# A nanobody against a Flexistipes DNA polymerase beta domain protein

The target was a region of a DNA polymerase beta domain protein from Flexistipes, possibly a single domain.

Target sequence: MPAAKNELTKEQILQYLREHKKELYEKYGVRKIGLFGSYARGNKSENSDIDLLLELEKPLGFAFVDLCDYLEKILNHNVDVLTPPMLQHNPELWEDVQEDIVNV

Its site spanned helices, strands and loops, with exposed hydrophobic side chains bordered by acidic ones. The binder was a 115-residue nanobody that reached this surface mainly through its three loops, CDR1, CDR2 and CDR3.

Starting sequence: QVQLQESGGGLVQAGGSLRLSCAASGSVLKIGLQTWYRQAPGKQREWVATMLGRHMISYASSVEGRFTLSRDNAKNTVYLQMNSLKPEDTAVYYCNLLLYTDEYWGQGTQVTVSS

Backbone model:
């Protein structure tokens, strides 16, 4: 039976992202997607933001905003997006991400 | 094009408080990496605090426990609440935003803490 409830699970998030992976690549140049944080650990909360690590094949400029809005639309949840330039700026973030990350 | 505007600086006595604001010209602060830097005359620019989303917040050790970042998404504004201010906090404070590889800076707001 499909999960038609308000509950959003790790497996559902991964499924939605995998279903849109080709479009994400073609429209926005997304090469890699990783899930981390509370949803990746299975420690879900109804109000938790979904944490994604995105790697782009090239800069998007302001279209990065459109990418983030699109992700929130397909997941119907708030999304926090972390990228390699942000990790270079704040290397301590990488330690938390590496322990939890689930590849899409 | 993103434009950032800081406000809320001023003169305050040691031990006092100020709240700085950084307003953006678009709905970008909820998705970018927002950083506050400060620079006192004759010194290097110093990292103060960084925010990504709601729960990835880091502070420099010199301000931890005294400064607090928050965001109002409806106003597209980030706040830096500065409590227990010291004369060594005197500086121009700059709002910085990173959207992937594109970096944006405000023009800065002066904070002066008198002893």
């Amino acid at each position: 039976m499909p999960a038609a409830k308000n509950e959003l699970t790790k497996e559902q998030i991964l499924q939605y992202l995998r279903e849109h992976k080709k479009e994400l690549y073609e429209k926005y140049g997304v090469r890699k997607i990783g899930l981390f944080g509370s949803y990746a650990r299975g420690n879900k909360s109804e109000n938790s933001d979904i944490d994604l690590l995105l790697e782009l094949e090239k800069p998007l400029g302001f279209a990065f905003v459109d990418l983030c809005d699109y992700l929130e639309k397909i997941l119907n949840h708030n999304v926090d997006v972390l990228t390699p330039p942000m990790l270079q700026h704040n290397p301590e973030l990488w330690e938390d991400v590496q322990e939890d990350i689930v590849n899409v | 094009q993103v434009q950032l505007q800081e406000s809320g600086g001023g003169l305050v006595q040691a031990g006092g408080s100020l709240r700085l604001s950084c307003a953006a010209s678009g709905s970008v602060l909820k998705i970018g990496l927002q950083t506050w830097y400060r620079q006192a005359p004759g010194k290097q620019r110093e990292w103060v605090a960084t925010m990504l989303g709601r729960h990835m917040i880091s502070y420099a050790s010199s301000v931890e426990g005294r400064f607090t970042l928050s965001r109002d998404n409806a106003k597209n504004t980030v706040y830096l609440q500065m409590n227990s201010l010291k004369p060594e906090d005197t500086a121009v404070y700059y709002c910085n935003l990173l959207l992937y590889t594109d970096e944006y800076w405000g023009q800065g707001t002066q904070v002066t803490v008198s002893s």

Nothing was tested in the laboratory; all structures and binding effects here were computed. Residues are numbered sequentially along each chain, not by an antibody scheme. Each step mutated the best design so far and was compared with it.

Step 1. In the binder's CDR1, Leu33, which rested against the target's Met86, was mutated to Trp. The result was a large predicted loss, and the mutation was dropped. The model could no longer place the binder reliably, perhaps because the indole was too bulky for the space that leucine filled.

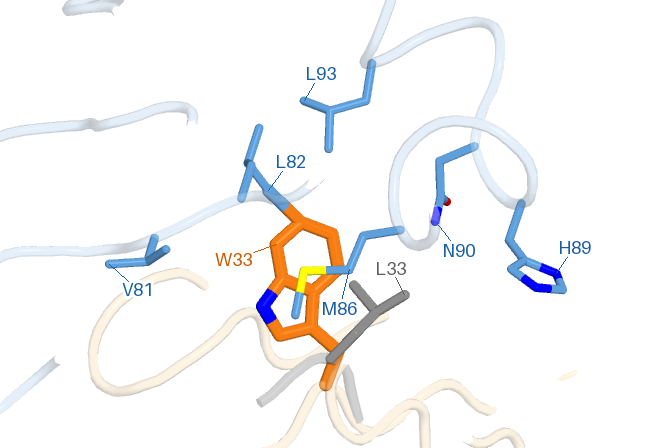
Leu33 to Trp near Leu82, Met86 and Asn90, with the old side chain gray, the new one orange and target residues blue. Dashes in these pictures mark polar contacts in a single prediction; some don't hold up in repeat predictions, and the text doesn't count them.

Step 2. Leu98 to Gly changed a CDR3 residue lying against the target's Pro85 and Met86. This was expected to hurt and was not kept. No dependable binding geometry emerged. Glycine probably left this hydrophobic patch uncovered and loosened the loop.

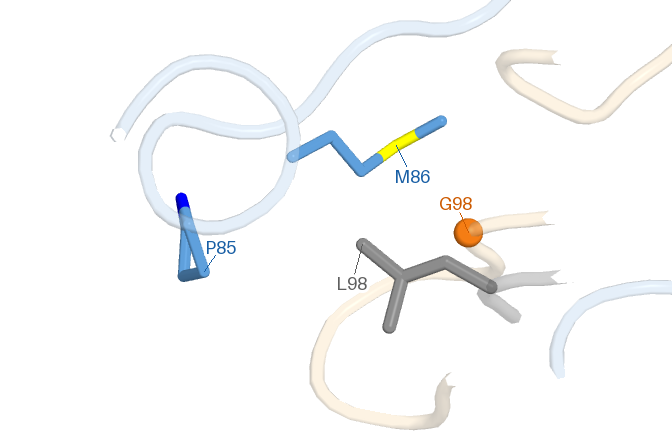
Leu98 to Gly, with the target's Pro85 and Met86.

Step 3. Tyr100 of CDR3 touched the target's Leu56, Pro59, Thr83 and Pro85 and hydrogen-bonded to the Leu56 backbone. With Tyr100 to Lys, the design was far less likely to bind, by the model, and was discarded. Its placement became uncertain; a flexible, charged chain was presumably a poor substitute for a ring in this largely nonpolar niche.

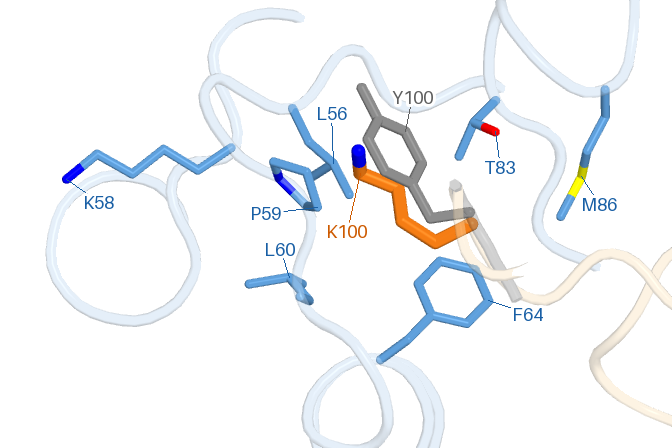
Tyr100 to Lys, with the target's Leu56, Pro59 and Thr83.

Step 4. Two CDR2 mutations came together, His55 to Gly and Met56 to Phe. The histidine had hydrogen-bonded to the target's Asp51, and the methionine had leaned on its Phe36. The pair gave a predicted loss and was set aside. With no trustworthy complex to inspect, either the missing hydrogen bond or the stiffer, bulkier side chain could have been responsible.

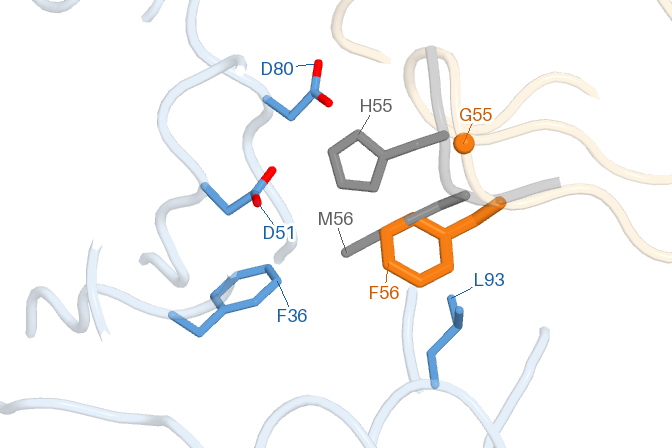
His55 to Gly and Met56 to Phe, with the target's Phe36 and Asp51.

Step 5. Thr101 to Val altered a CDR3 residue in contact with the target's Pro85. Predicted binding was about the same, so threonine stayed. Valine, similar in shape, kept the contact, which suggested that the hydroxyl mattered little.

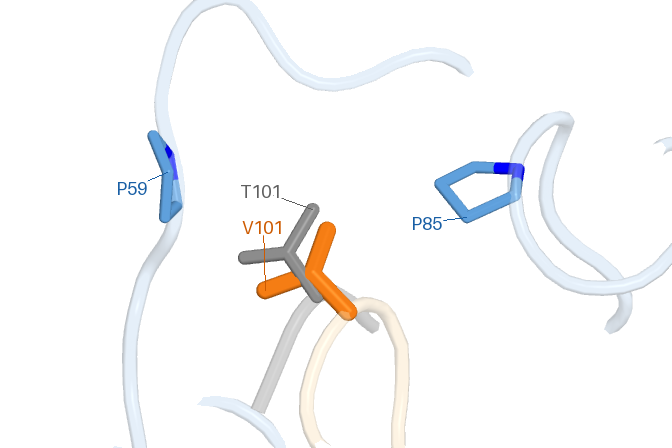
Thr101 to Val, with the target's Pro59 and Pro85.

Step 6. Leu98, the binder's partner for the target's Pro85 and Met86, was mutated to Asn. The design was less likely to bind, by the model, and leucine remained. The complex was poorly defined. Asparagine is close to leucine in size, but its polar amide probably suited these nonpolar neighbors badly.

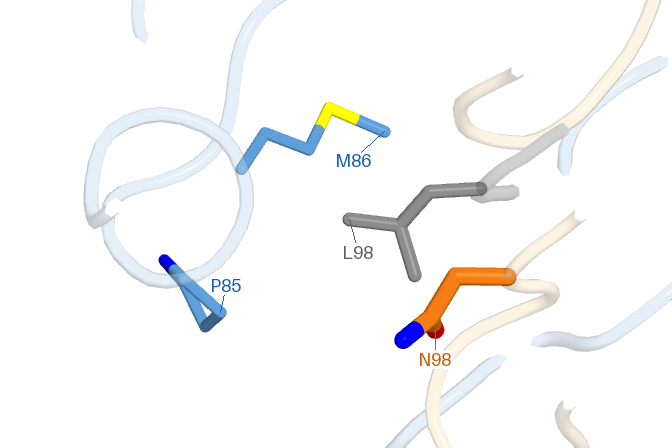
Leu98 to Asn, with the target's Pro85 and Met86.

Step 7. Ser58 of CDR2, which only grazed the target's Glu92, was mutated to Gly. A predicted loss followed, with no settled binding arrangement, and the mutation was rejected. So faint a contact did not explain the result, although glycine may have made the backbone too flexible.

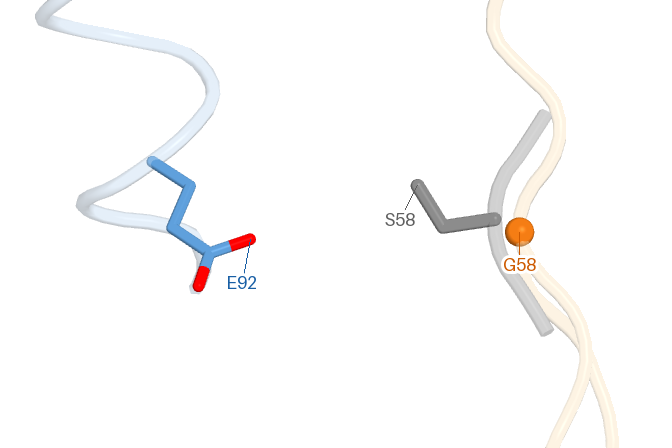
Ser58 to Gly, with the target's Glu92.

Step 8. Tyr100 to Val replaced the binder ring that sat among the target's Leu56, Pro59, Thr83 and Pro85. It was expected to hurt, and tyrosine was retained. The binder's position was left in doubt. Short, branched valine probably could not fill the niche, and its side chain offered no hydrogen bond.

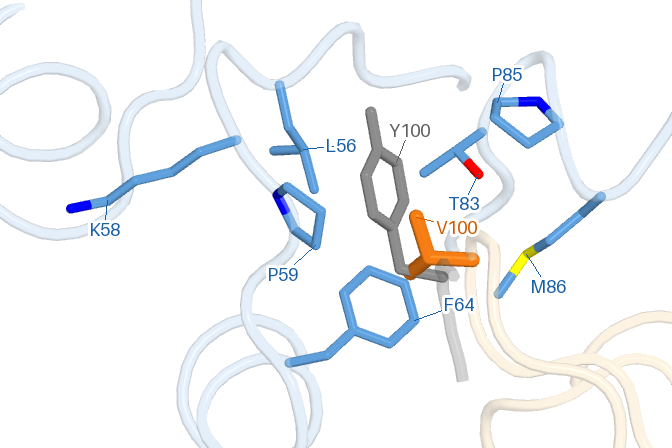
Tyr100 to Val, with the target's Leu56, Pro59, Thr83 and Pro85.

Step 9. In CDR1, Ile31 to Leu was combined with Thr35 to Gln. The isoleucine had touched the target's Val65 and Cys68, while the threonine had no consistent partner. Together they made binding less likely, by the model, and neither was kept. No reliable structure resulted, and the two effects could not be separated.

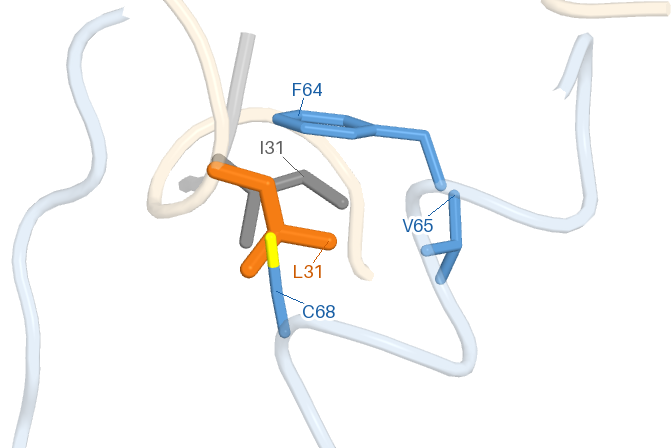
Ile31 to Leu, with the target's Phe64, Val65 and Cys68.

Step 10. Gly53 of CDR2, which just brushed the target's Asp80, was mutated to Thr. The predicted effect was neutral, and glycine stayed. Threonine met the target's Phe36 and Asp80, and the binder shifted: its Lys30 formed a backbone hydrogen bond with the target's Val81, its Ile31 touched that valine, and its Leu52 reached the target's Leu87. The added contacts apparently made a different fit of similar quality.

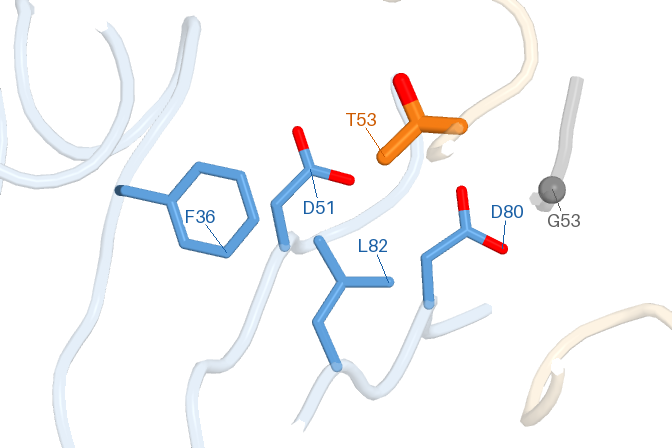
Gly53 to Thr, with the target's Phe36 and Asp80.

Step 11. Leu52 to Asn in CDR2 accompanied Tyr100 to Phe in CDR3. The leucine had lain against the target's Leu82 and Met86, and the tyrosine had hydrogen-bonded to its Leu56 backbone. The combination was expected to hurt badly and was abandoned. The model found no convincing complex. Losing the hydrophobic contact, the hydroxyl or both could have accounted for this.

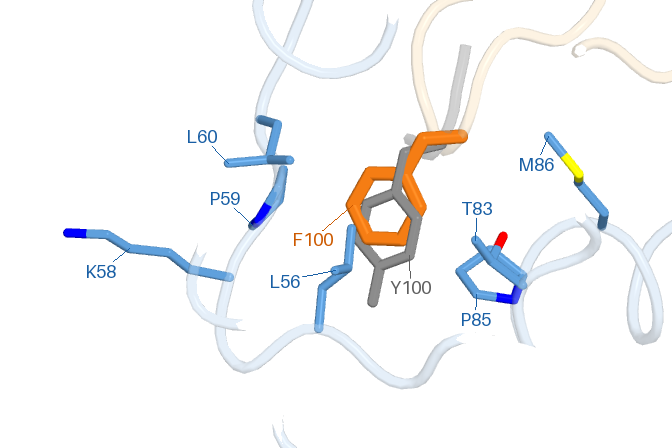
Tyr100 to Phe, with the target's Leu56, Pro59, Thr83 and Pro85.

Step 12. The binder's Thr50, touching the target's Asn90, was mutated to Ser, and its Leu98, touching Pro85 and Met86, to Thr. The outcome was a predicted loss, so both were reverted. The binding geometry was again unclear. Both mutations removed nonpolar surface, a plausible cause, but neither was isolated.

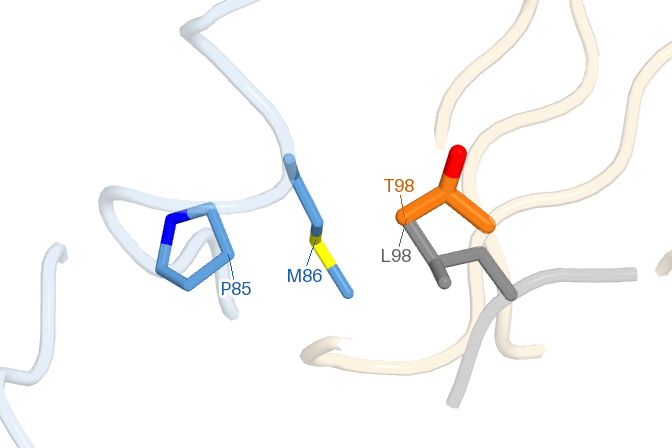
Leu98 to Thr, with the target's Pro85 and Met86.

Step 13. Ile31 to Phe changed the CDR1 residue facing the target's Val65 and Cys68. This gave a large predicted gain and became the best design so far. Phenylalanine kept those contacts and extended to Asp69 and Glu72 on the same helix. Its broad ring probably covered helical surface that isoleucine had left open.

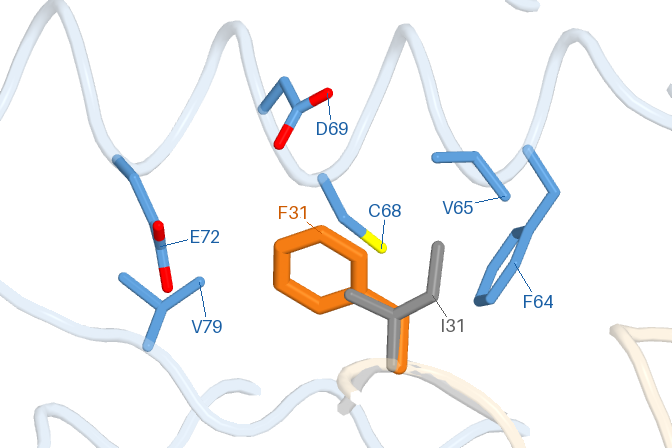
Ile31 to Phe, with the target's Val65, Cys68, Asp69 and Glu72.

Step 14. With Phe31 in place, CDR2 received His55 to Asp and Ser58 to Arg. The histidine then hydrogen-bonded to the target's Asp51 and Asp80, and the serine lay at the margin of its Glu92. The pair was expected to help, and both were carried forward. Asp55 hydrogen-bonded to the target's Asp49 backbone, while Arg58 lay along Glu92 and formed a salt bridge with Asp96. The binder's Thr35 gained a hydrogen bond to the target's Asn90, its Thr50 moved from Asn90 to Glu92, and its Leu52 exchanged Met86 for Asp80. Arginine plausibly suited the acidic helix, but neither mutation could be credited alone.

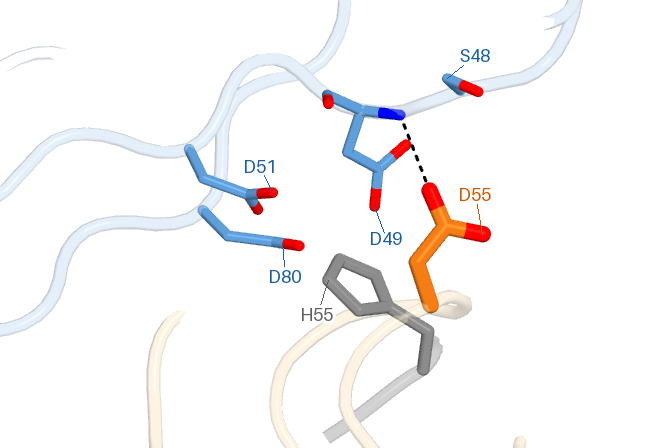
His55 to Asp, with the target's Asp49, Asp51 and Asp80.

Step 15. The binder's Tyr100 now touched the target's Leu56, Lys58, Pro59, Phe64, Thr83 and Pro85 and hydrogen-bonded to the Lys58 backbone. Tyr100 to Ala made the design less likely to bind, by the model, and was not adopted. Alanine was left with a contact to Phe64 and a backbone hydrogen bond to Thr83. The binder's Asp55 and Glu103 also lost their holds on the target's Asp49 and His89. Emptying the niche was the likely cause.

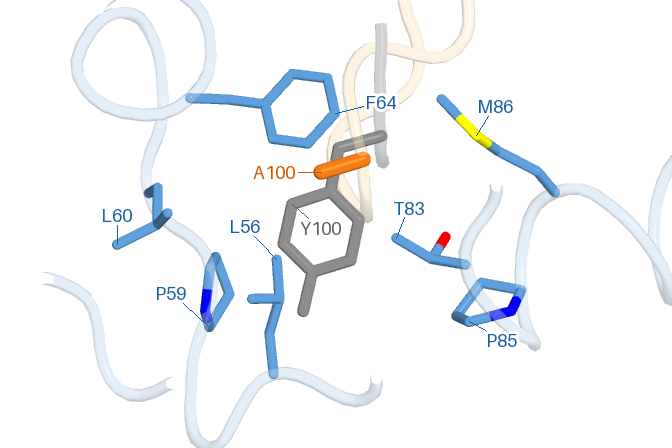
Tyr100 to Ala, with the target's Leu56, Phe64 and Thr83.

Step 16. The binder's Leu98, by now against the target's Met86 and His89, was mutated to Val. The model predicted a loss, and leucine was kept. Valine had the same partners, but the binder's Thr50 and Arg58 no longer rested on the target's Glu92, Thr50 returning to Asn90. The shorter side chain may have changed how the binder was seated.

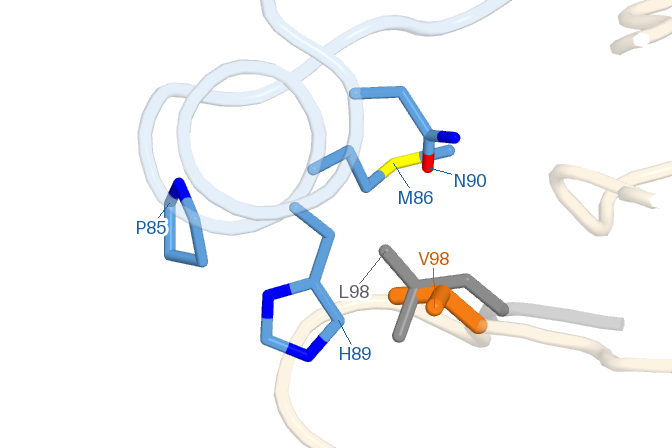
Leu98 to Val, with the target's Met86 and His89.

Step 17. Tyr100 to His exchanged the binder ring that filled the target's niche and bonded to its Lys58 backbone. The design was more likely to bind, by the model, and became the best design so far. Histidine kept that bond, touched Leu56, Phe64, Thr83 and Pro85, and added a hydrogen bond to Thr83. The binder's Asp102 gained one to the target's Gly61 backbone, although its Arg54 and Asp55 lost theirs to Asp49. The compact ring, with two nitrogens, probably served the niche's polar groups better.

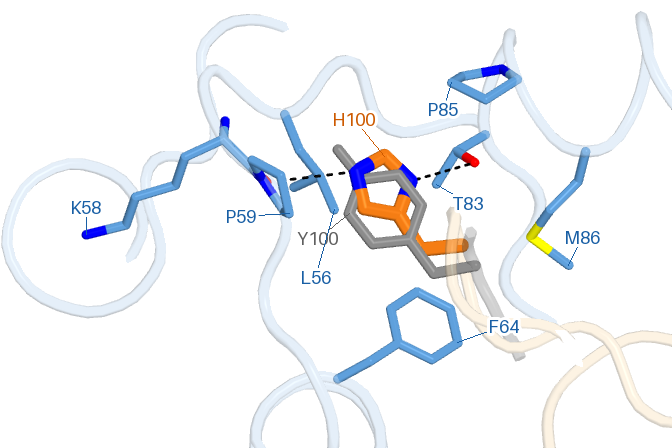
Tyr100 to His, with the target's Leu56, Lys58, Phe64 and Thr83.

Step 18. His100 to Leu replaced the binder side chain hydrogen-bonded to the target's Thr83 and Lys58 backbone. The predicted loss was large, and histidine stayed. Leucine still touched Leu56, Phe64 and Thr83 but lost those bonds and the Pro85 contact. The binder's Asp102 released the target's Gly61, and its Asp55 came close to the like-charged Asp51 of the target. Hydrophobic bulk alone seemed insufficient.

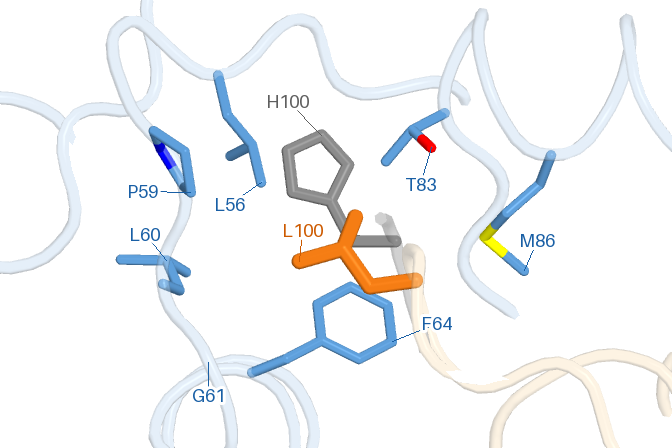
His100 to Leu, with the target's Leu56, Phe64 and Thr83.

Step 19. Met56 of CDR2, lying against the target's Phe36, Leu93 and Asp96, was mutated to Leu. Predicted binding hardly changed, and methionine was retained. Leucine kept Phe36 and Asp96 but missed Leu93, while the binder's Arg54 and Asp55 regained hydrogen bonds to the target's Asp49. These differences may have offset each other.

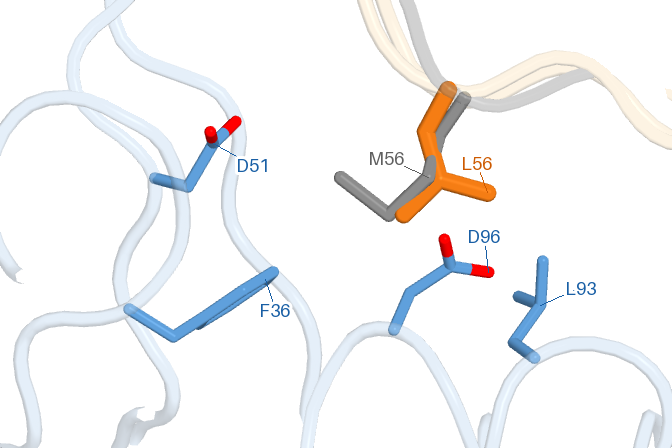
Met56 to Leu, with the target's Phe36, Leu93 and Asp96.

The best design overall was that of step 17, carrying Ile31 to Phe, His55 to Asp, Ser58 to Arg and Tyr100 to His. It was far more likely to bind than the start, by the model, and its interface was predicted with confidence.

Final sequence: QVQLQESGGGLVQAGGSLRLSCAASGSVLKFGLQTWYRQAPGKQREWVATMLGRDMIRYASSVEGRFTLSRDNAKNTVYLQMNSLKPEDTAVYYCNLLLHTDEYWGQGTQVTVSS

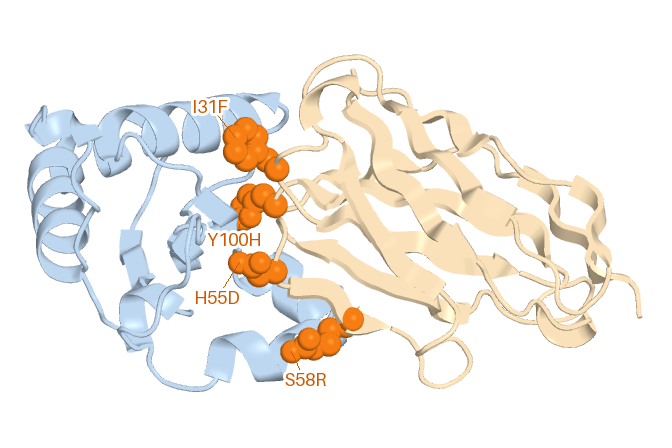
The final complex, with the target pale blue, the binder pale orange and the side chains differing from the start as orange spheres.

The predictions favored a binder that covered the target's hydrophobic patches and met its polar rim with matching groups. Binder position 31 did best with an aromatic ring against the helix bearing Val65 and Cys68. Position 100 called for a ring able to hydrogen-bond, preferably histidine, beside the target's Thr83 and Lys58 backbone. Leucines at 33 and 98 suited the surface around the target's Met86, and position 56 accepted methionine or leucine against its Phe36. At the rim, the binder's Lys30, Arg54 and Arg58 paired with the target's Glu72, Asp49 and Asp96, though Arg58 was only tried together with Asp55. The predictions argued against tryptophan at 33, glycine at 58, shorter or polar side chains at 98, and aliphatic residues or lysine at 100.